# Designing a minibinder against a Rhizobiaceae DUF6894 protein

A glutamate stands out at this site, planted among the aliphatic side chains of a helix face that runs alongside an exposed β-strand. The target is a DUF6894 domain-containing protein from Rhizobiaceae, and the binder has 89 residues. All structures and binding outcomes here are computed, and none has been tested experimentally.

Target sequence: MPHFYFNLVDHEGFSGGEEAYAFPDVATALVEAEIVLAEMALDGLPQGPLGRLEVEVLDEARVCVGKVSLELRRQIFP

Starting binder: MKRRRGFSLEIERVGPGIWRITSTVVDDDDNIELILTDTLPTDDPDIIKEVVLNQSRIFLLLAGIFLGDDDDAVDEFRELRRESRRRLQ

Structure prediction before any mutation:
């Protein structure tokens, strides 16, 4: 069963990526990454600017095989 | 009093065997833009469809939370988290 690493990225840096998790395929791992990304955003509410959140999915060789990102922009332009 | 929002979903091939799925919501009243992007290294249409459907569900929940007009979205999202068996540390 393939294993994947999940690197969590926000405006302050990187975290996670130390444990591998088993999923049937990349699509299933990416769905989990979407859920993890949303959890990061939810745990950050009601914080200030979220900036950009990202979850990178890596295979056993530490090669990035998918990426999920969330961005919140507040645009106050005349 | 209804809020005005523009929702869009883009599914594009950005390279050989690489697809990008982008959901965007713009709330004109608050000048807020929320963008969720997945990049997928696959040409399998069944995998692409599965990811698109899950991204759409998650994105609508996030939009409800961040734009503040769906009080149930936080609870629904926490239920989704329990189902997913989150394992990241």
């Amino acid at each position: 069963m393939p294993h994947f690493y999940f690197n969590l990225v926000d405006h302050e840096g990187f975290s996670g990526g130390e444990e591998a998790y088993a999923f049937p395929d990349v699509a299933t791992a990416l769905v989990e990454a979407e859920i993890v990304l949303a959890e990061m955003a939810l745990d950050g509410l009601p914080q200030g600017p979220l900036g950009r959140l990202e979850v990178e999915v890596l295979d056993e060789a530490r090669v990035c095989v998918g990426k999920v990102s969330l961005e919140l922009r507040r645009q106050i332009f005349p | 009093m209804k809020r005005r929002r523009g929702f869009s979903l883009e599914i594009e091939r950005v390279g050989p065997g690489i697809w990008r799925i982008t959901s965007t919501v713009v709330d004109d009243d608050d000048n807020i833009e929320l963008i969720l992007t997945d990049t997928l290294p696959t040409d399998d249409p069944d995998i692409i469809k599965e990811v698109v459907l899950n991204q759409s569900r998650i994105f609508l929940l996030l939009a409800g939370i961040f734009l503040g007009d769906d009080d149930d979205a936080v609870d629904e999202f926490r239920e989704l988290r329990r189902e997913s068996r989150r394992r990241l540390q």

The binder's strand 3 pairs with the target's strand, while its helices 1 and 2 cover the helix face, where that glutamate is Glu34. Each step mutates the binder and is compared with the current lead, initially the starting design.

## Along the paired strand

We begin with p.Leu40Ile, at a strand 3 leucine resting against target Leu30. Its predicted effect on binding is essentially nil, and the lead stays. Isoleucine keeps the contact, so either aliphatic shape seems to fit.

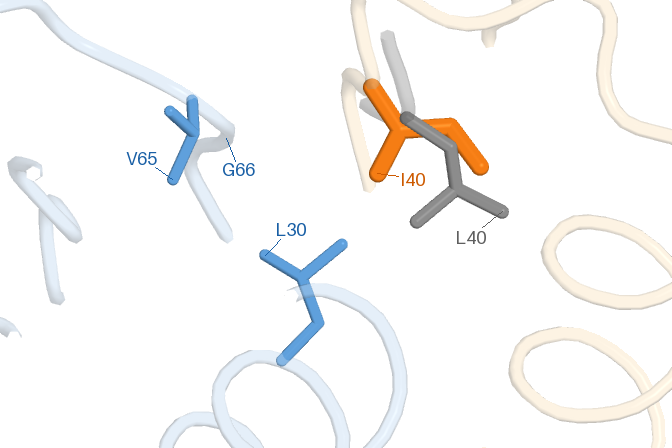
The p.Leu40Ile site with target Leu30, Val65 and Gly66; in close-ups the old side chain is gray, the new one orange and target residues blue. The close-ups each come from a single predicted structure, whose polar contacts are dashed; some don't hold up in repeat predictions, and the text doesn't count them.

The next step combines p.Glu33Arg, p.Leu62Phe and p.Leu80Val. Glu33 forms a salt bridge with target Arg73; in the helices, Leu62 meets target Ala38 and Leu70, and Leu80 meets target Ile35. The complex is predicted to be looser, and the set is dropped. Phe62 additionally reaches target Ala41 and Leu42 and Val80 keeps its contact, but Arg33 retains only the backbone hydrogen bond. Placing arginine opposite arginine is one plausible cost.

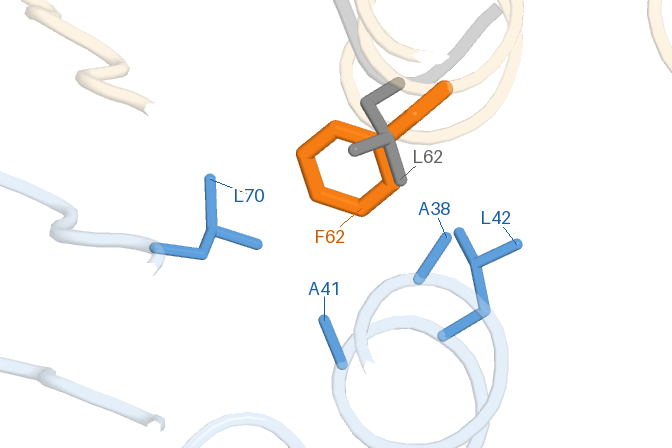
The p.Leu62Phe site with target Ala38, Ala41, Leu42 and Leu70.

Thr39 hydrogen-bonds through its backbone to target Lys67. Given p.Thr39Ile, the binder is expected to bind no differently, so threonine stays. Isoleucine keeps the bond and leans against the lysine; both residues are β-branched and suit a strand.

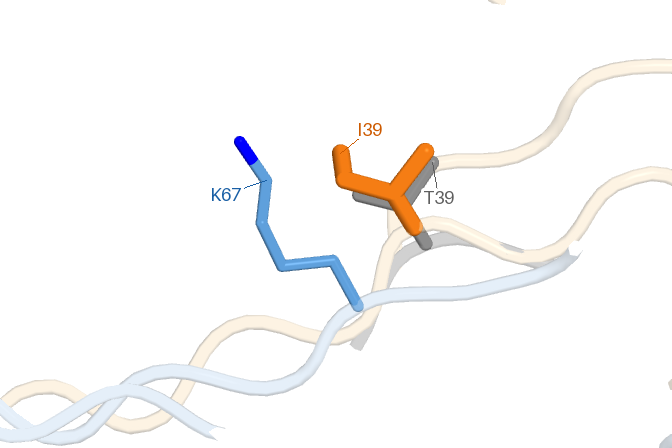
The p.Thr39Ile site with target Lys67.

At the end of strand 3, p.Pro41Arg replaces a proline lying against target Val65. It confers improved predicted binding and becomes the current lead. Arg41 makes a backbone hydrogen bond with Val65. Proline has no amide hydrogen to donate, so the gain probably comes from extending the strand pairing more than from the new charge.

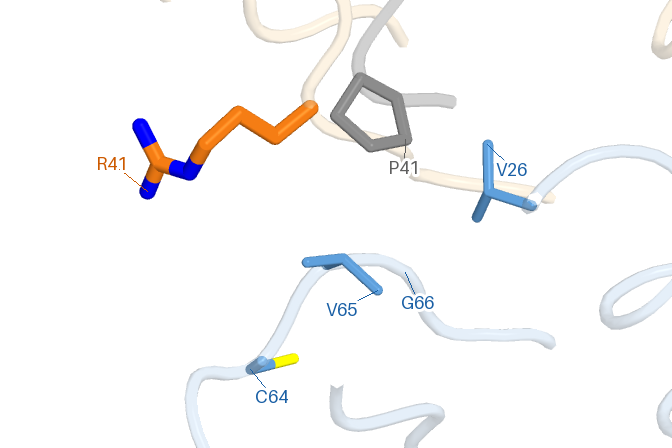
The p.Pro41Arg site with target Val26, Cys64, Val65 and Gly66.

Next come p.Leu36Met, p.Gly68Asp and p.Arg87Glu. Leu36 contacts target Leu70, Gly68 sits in a loop without a steady partner, and Arg87 in helix 2 only grazes target Pro24 and Thr28. The variant should keep the lead's predicted affinity and is not retained. Met36 preserves the hydrophobic contact and also reaches target Glu34, while neither new acid engages the target.

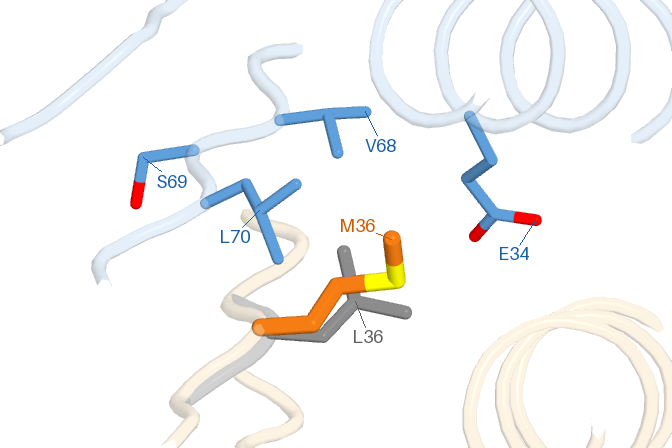
The p.Leu36Met site with target Glu34, Val68, Ser69 and Leu70.

## Helix 2 and the strand's polar flank

Phe77 of helix 2 spreads across target Ile35, Ala38, Glu39 and Leu42. With p.Phe77Met installed, the model gives an equivalent binder, and phenylalanine stays. Methionine touches only Ala38, so the ring's wider coverage appears dispensable here.

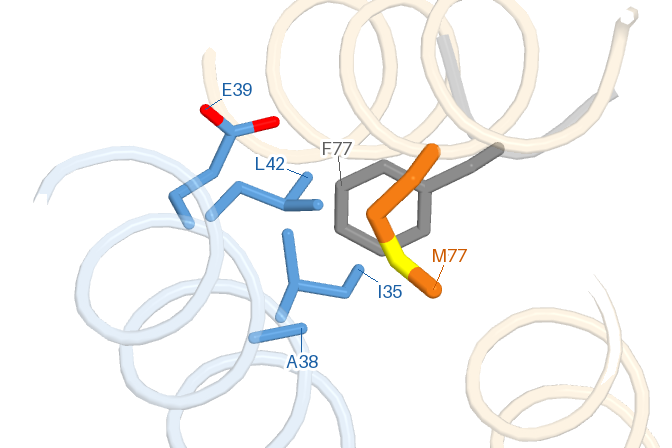
The p.Phe77Met site with target Ile35, Ala38, Glu39 and Leu42.

The mutation p.Ile32Glu alters a strand residue that merely brushes target Leu72, Arg73 and Arg74. It does essentially nothing to predicted binding and is left behind. Glu32 does form a salt bridge with Arg74, but an ion pair at the rim may barely repay the cost of shedding water.

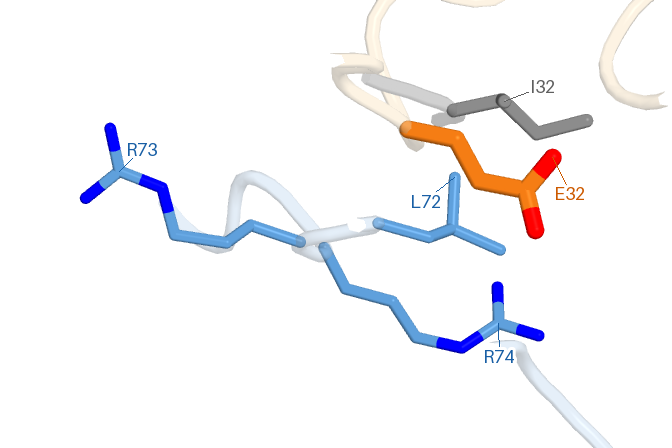
The p.Ile32Glu site with target Leu72, Arg73 and Arg74.

The binder's Ile35 pairs through its backbone with target Glu71. The complex bearing p.Ile35Arg is modelled as no different, and the lead stands. Arginine keeps that bond but forms no salt bridge with the glutamate.

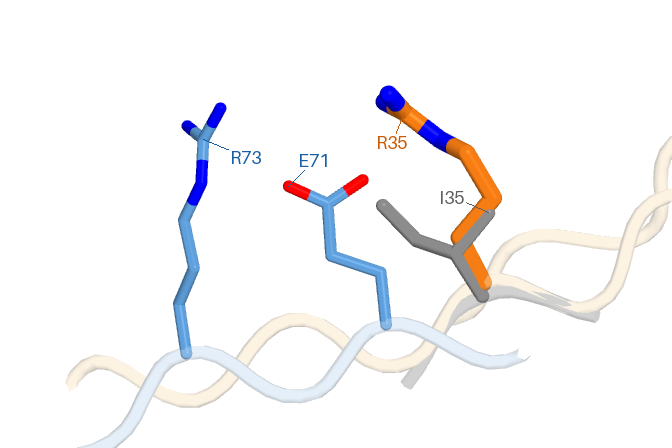
The p.Ile35Arg site with target Glu71 and Arg73.

The same position changes again in p.Ile35Lys, now with p.Asn54Ala and p.Ser84Tyr. Asn54 in helix 1 contacts target Val31, and Ser84 in helix 2 is only just within reach of target Glu32 and Ile35. With these mutations the binder is predicted to bind better, and all three enter the current lead. Lys35 keeps the backbone bond, Ala54 still meets Val31, and Tyr84 now lies over target Val31 and Ile35. Covering that hydrophobic patch is an attractive explanation, although no variant isolates the tyrosine.

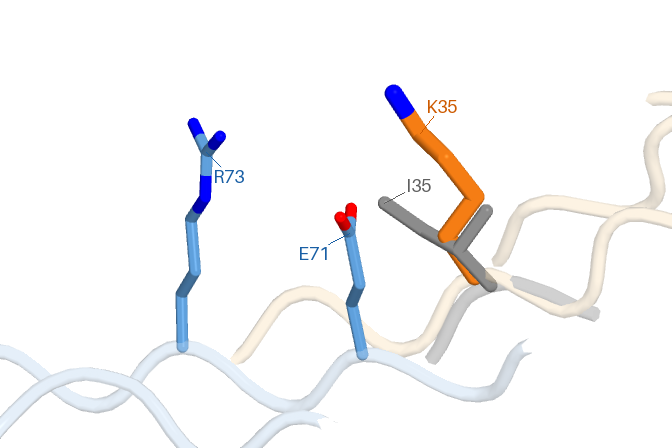
The p.Ile35Lys site with target Glu71 and Arg73.

## Strand 3 and the target helix's acidic edge

We then have p.Asn31Leu, p.Lys35Leu and p.Arg85Phe. Asn31 touches target Gln75 and Phe77, Lys35 pairs with target Glu71, and Arg85 in helix 2 forms salt bridges with target Glu32 and Glu39. The combination confers diminished predicted binding and is discarded. Both leucines keep their backbone bonds, but Leu31 gives up the side-chain contacts and Phe85 finds no steady partner. Losing a positive charge beside those glutamates may be the main cost.

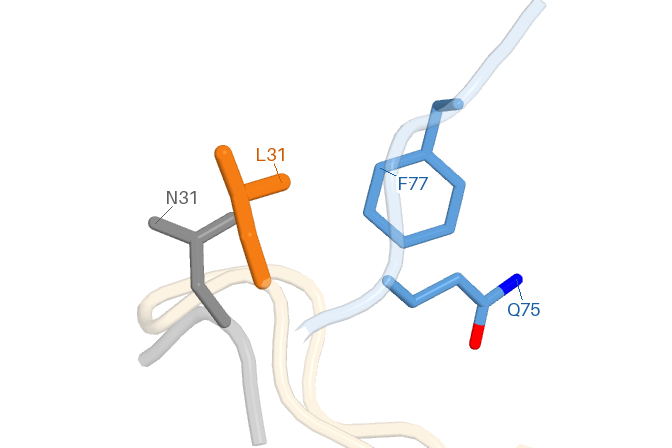
The p.Asn31Leu site with target Gln75 and Phe77.

Another step joins p.Leu34Phe, p.Leu40Tyr and p.Ile58Val. Leu34 lies against target Leu70 and Leu72, Leu40 against target Leu30, and Ile58 of helix 1 against target Glu34. The variant is predicted to lose affinity, so the lead holds. The aromatics gain no new partners, Val58 hardly reaches the target, and Tyr84 slips off target Ile35. Bulkier strand residues and a shorter helix residue may together seat the binder less well.

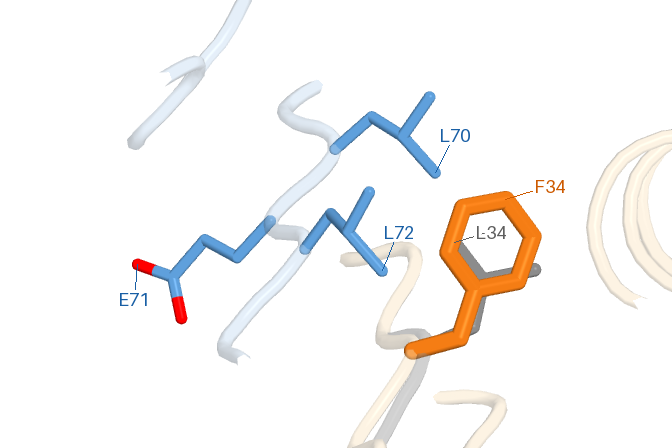
The p.Leu34Phe site with target Leu70, Glu71 and Leu72.

Now consider p.Ile32Thr, p.Arg81Tyr and p.Arg85Leu. Ile32 skims target Leu72 and Arg73; Arg81 contacts target Ile35 and ion-pairs with Glu39, while Arg85 bridges target Glu32 and Glu39. With these installed, the model gives a far inferior binder, which is set aside. Thr32 stays marginal, neither Tyr81 nor Leu85 holds a contact, and the binder's Phe77 loses target Ala38 and Glu39. Helix 2 probably depends on its arginines to hold this acidic edge.

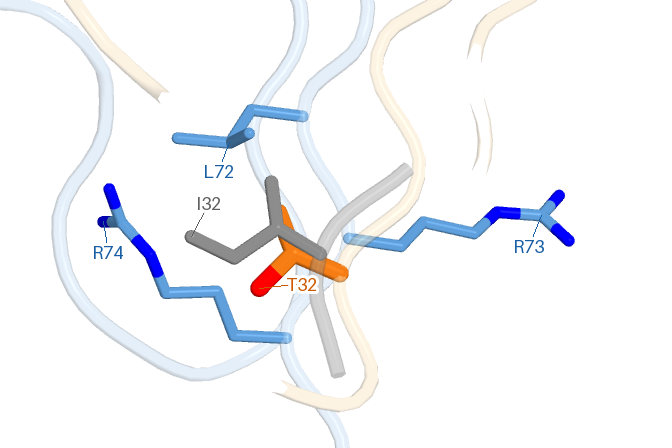
The p.Ile32Thr site with target Leu72, Arg73 and Arg74.

In p.Leu36Arg, p.Arg81Leu and p.Leu88Phe, the outgoing residues touch target Leu70, Ile35 with Glu39, and Phe23, respectively. Together they sharply reduce predicted binding and are not kept. Yet new contacts appear: Arg36 ion-pairs with target Glu34 and hydrogen-bonds to the Ser69 backbone, Leu81 meets target Ile35 and Ala38, and Phe88 shifts to target Thr28 and Val31. Burying a charge among target Leu37 and Leu70 could be costly, as could losing the Arg81 salt bridge and, indirectly, that of Glu33.

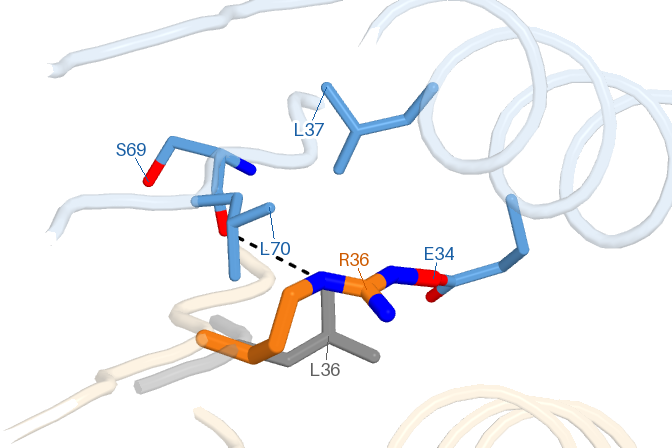
The p.Leu36Arg site with target Glu34, Leu37, Ser69 and Leu70.

## Across the target's helix face

The mutation p.Leu40Ile returns on the current lead, where Leu40 still contacts target Leu30. The complex is again predicted to be no different, and leucine remains. Isoleucine also reaches target Val26, to no evident benefit.

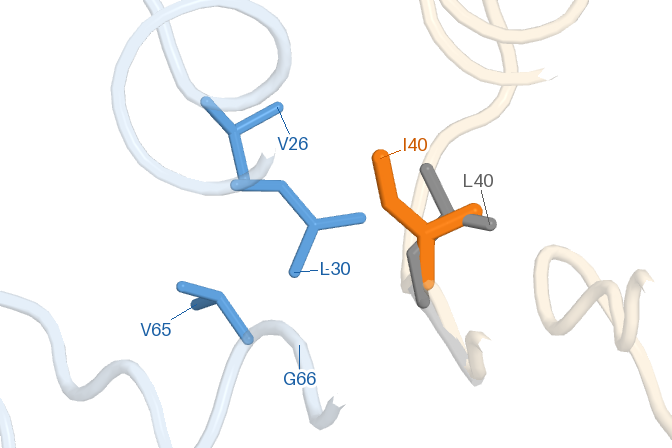
The p.Leu40Ile site with target Val26, Leu30, Val65 and Gly66.

The following step brings p.Val51Thr, p.Gln55Pro and p.Tyr84Met. In helix 1, Val51 meets target Ala27 and Leu30 and Gln55 meets target Glu34; Tyr84 covers target Val31 and Ile35. So mutated, the binder is expected to bind far worse, and the lead is unchanged. Met84 keeps the tyrosine's partners, but Thr51 only grazes Ala27 and Pro55 loses contact. A proline probably distorts helix 1, and threonine adds polarity at a hydrophobic spot.

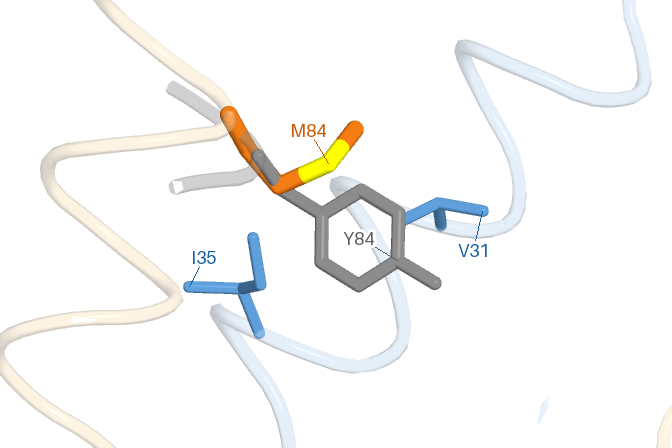
The p.Tyr84Met site with target Val31 and Ile35.

Then come p.Leu34Met, p.Ala54Phe and p.Phe66Met. Leu34 contacts target Leu70 and Leu72, Ala54 target Val31, and Phe66 of helix 1 target Ala41 and Leu45. The set confers weaker predicted binding and is dropped. Those contacts all survive, while Phe54 adds target Glu34 and Ile35 and Met66 adds target Leu50 and Leu70. The contacts do not explain the loss, though a ring in place of alanine may crowd the helices.

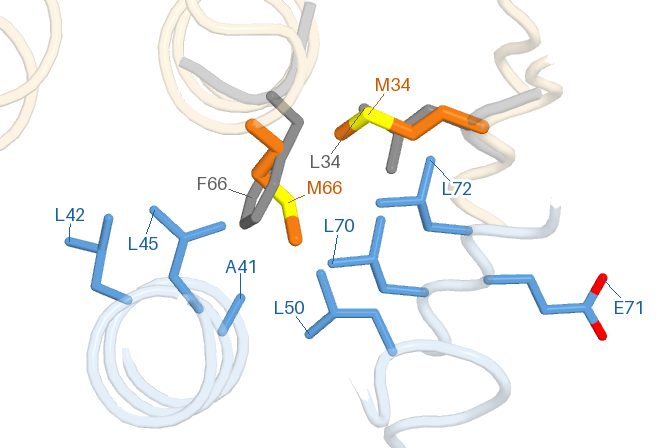
The p.Phe66Met and p.Leu34Met sites with target Ala41, Leu42, Leu45, Leu50, Leu70, Glu71 and Leu72.

On strand 3, Asp38 touches target Val68 and sits near the like charge of target Glu34. The p.Asp38Ser variant is predicted to keep the lead's affinity and is not adopted. Serine hydrogen-bonds to Glu34, but the Val68 contact and Gln55's contact with Glu34 vanish, perhaps cancelling the benefit.

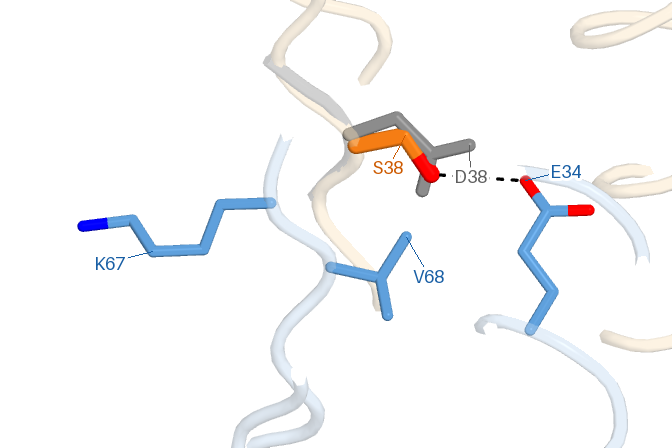
The p.Asp38Ser site with target Glu34, Lys67 and Val68.

Glu50 of helix 1 rests on target Ala27, close to the negative charge of target Asp25. With p.Glu50Gln installed, the binder is computed to be equivalent, so glutamate stays. Glutamine keeps the contact without the charge, suggesting the repulsion is mild.

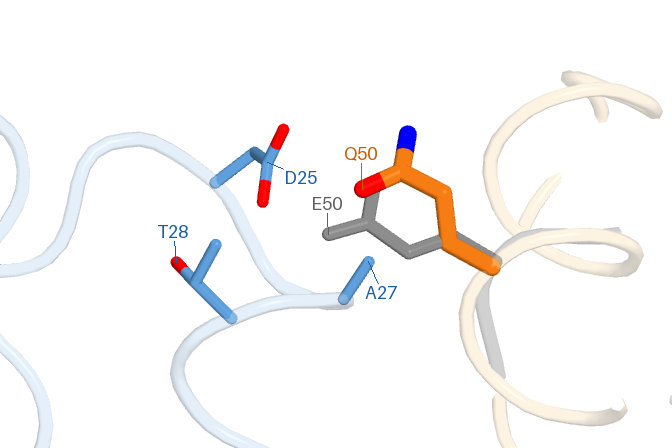
The p.Glu50Gln site with target Asp25, Ala27 and Thr28.

## The interface as a whole

The best design carries p.Ile35Lys, p.Pro41Arg, p.Asn54Ala and p.Ser84Tyr. It is predicted to bind far better than the start, with a confidently modelled interface.

Final binder: MKRRRGFSLEIERVGPGIWRITSTVVDDDDNIELKLTDTLRTDDPDIIKEVVLAQSRIFLLLAGIFLGDDDDAVDEFRELRREYRRRLQ

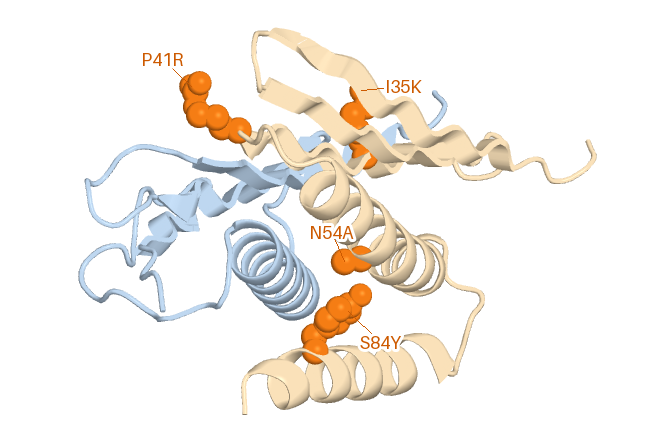
The final complex, with the target pale blue, the binder pale orange and side chains that differ from the start as orange spheres.

The predictions favor continuous backbone pairing from binder positions 31 to 41 with the target strand from Gln75 to Val65, and no proline at 41. Between the paired positions they favor moderate aliphatic side chains at binder 34, 36 and 40, against target Leu72, Leu70 and Leu30. Positions 32, 35 and 39 tolerate some variety.

Over the target helix, they favor an unbroken helix 1 with hydrophobic residues at 51, 58 and 62, a small one at 54, and a large one at 84 on helix 2 to cover target Val31 and Ile35. Binder Arg81 and Arg85 complement target Glu32 and Glu39, and binder Glu33 suits target Arg73. These side-chain preferences are inferred largely from combined mutations.

The changes to avoid are removing those charged partners, putting proline in helix 1, and forcing charge or bulk into the hydrophobic seam. Adding a rim salt bridge or relieving a like-charge pair, even at target Glu34, brings no predicted gain on its own.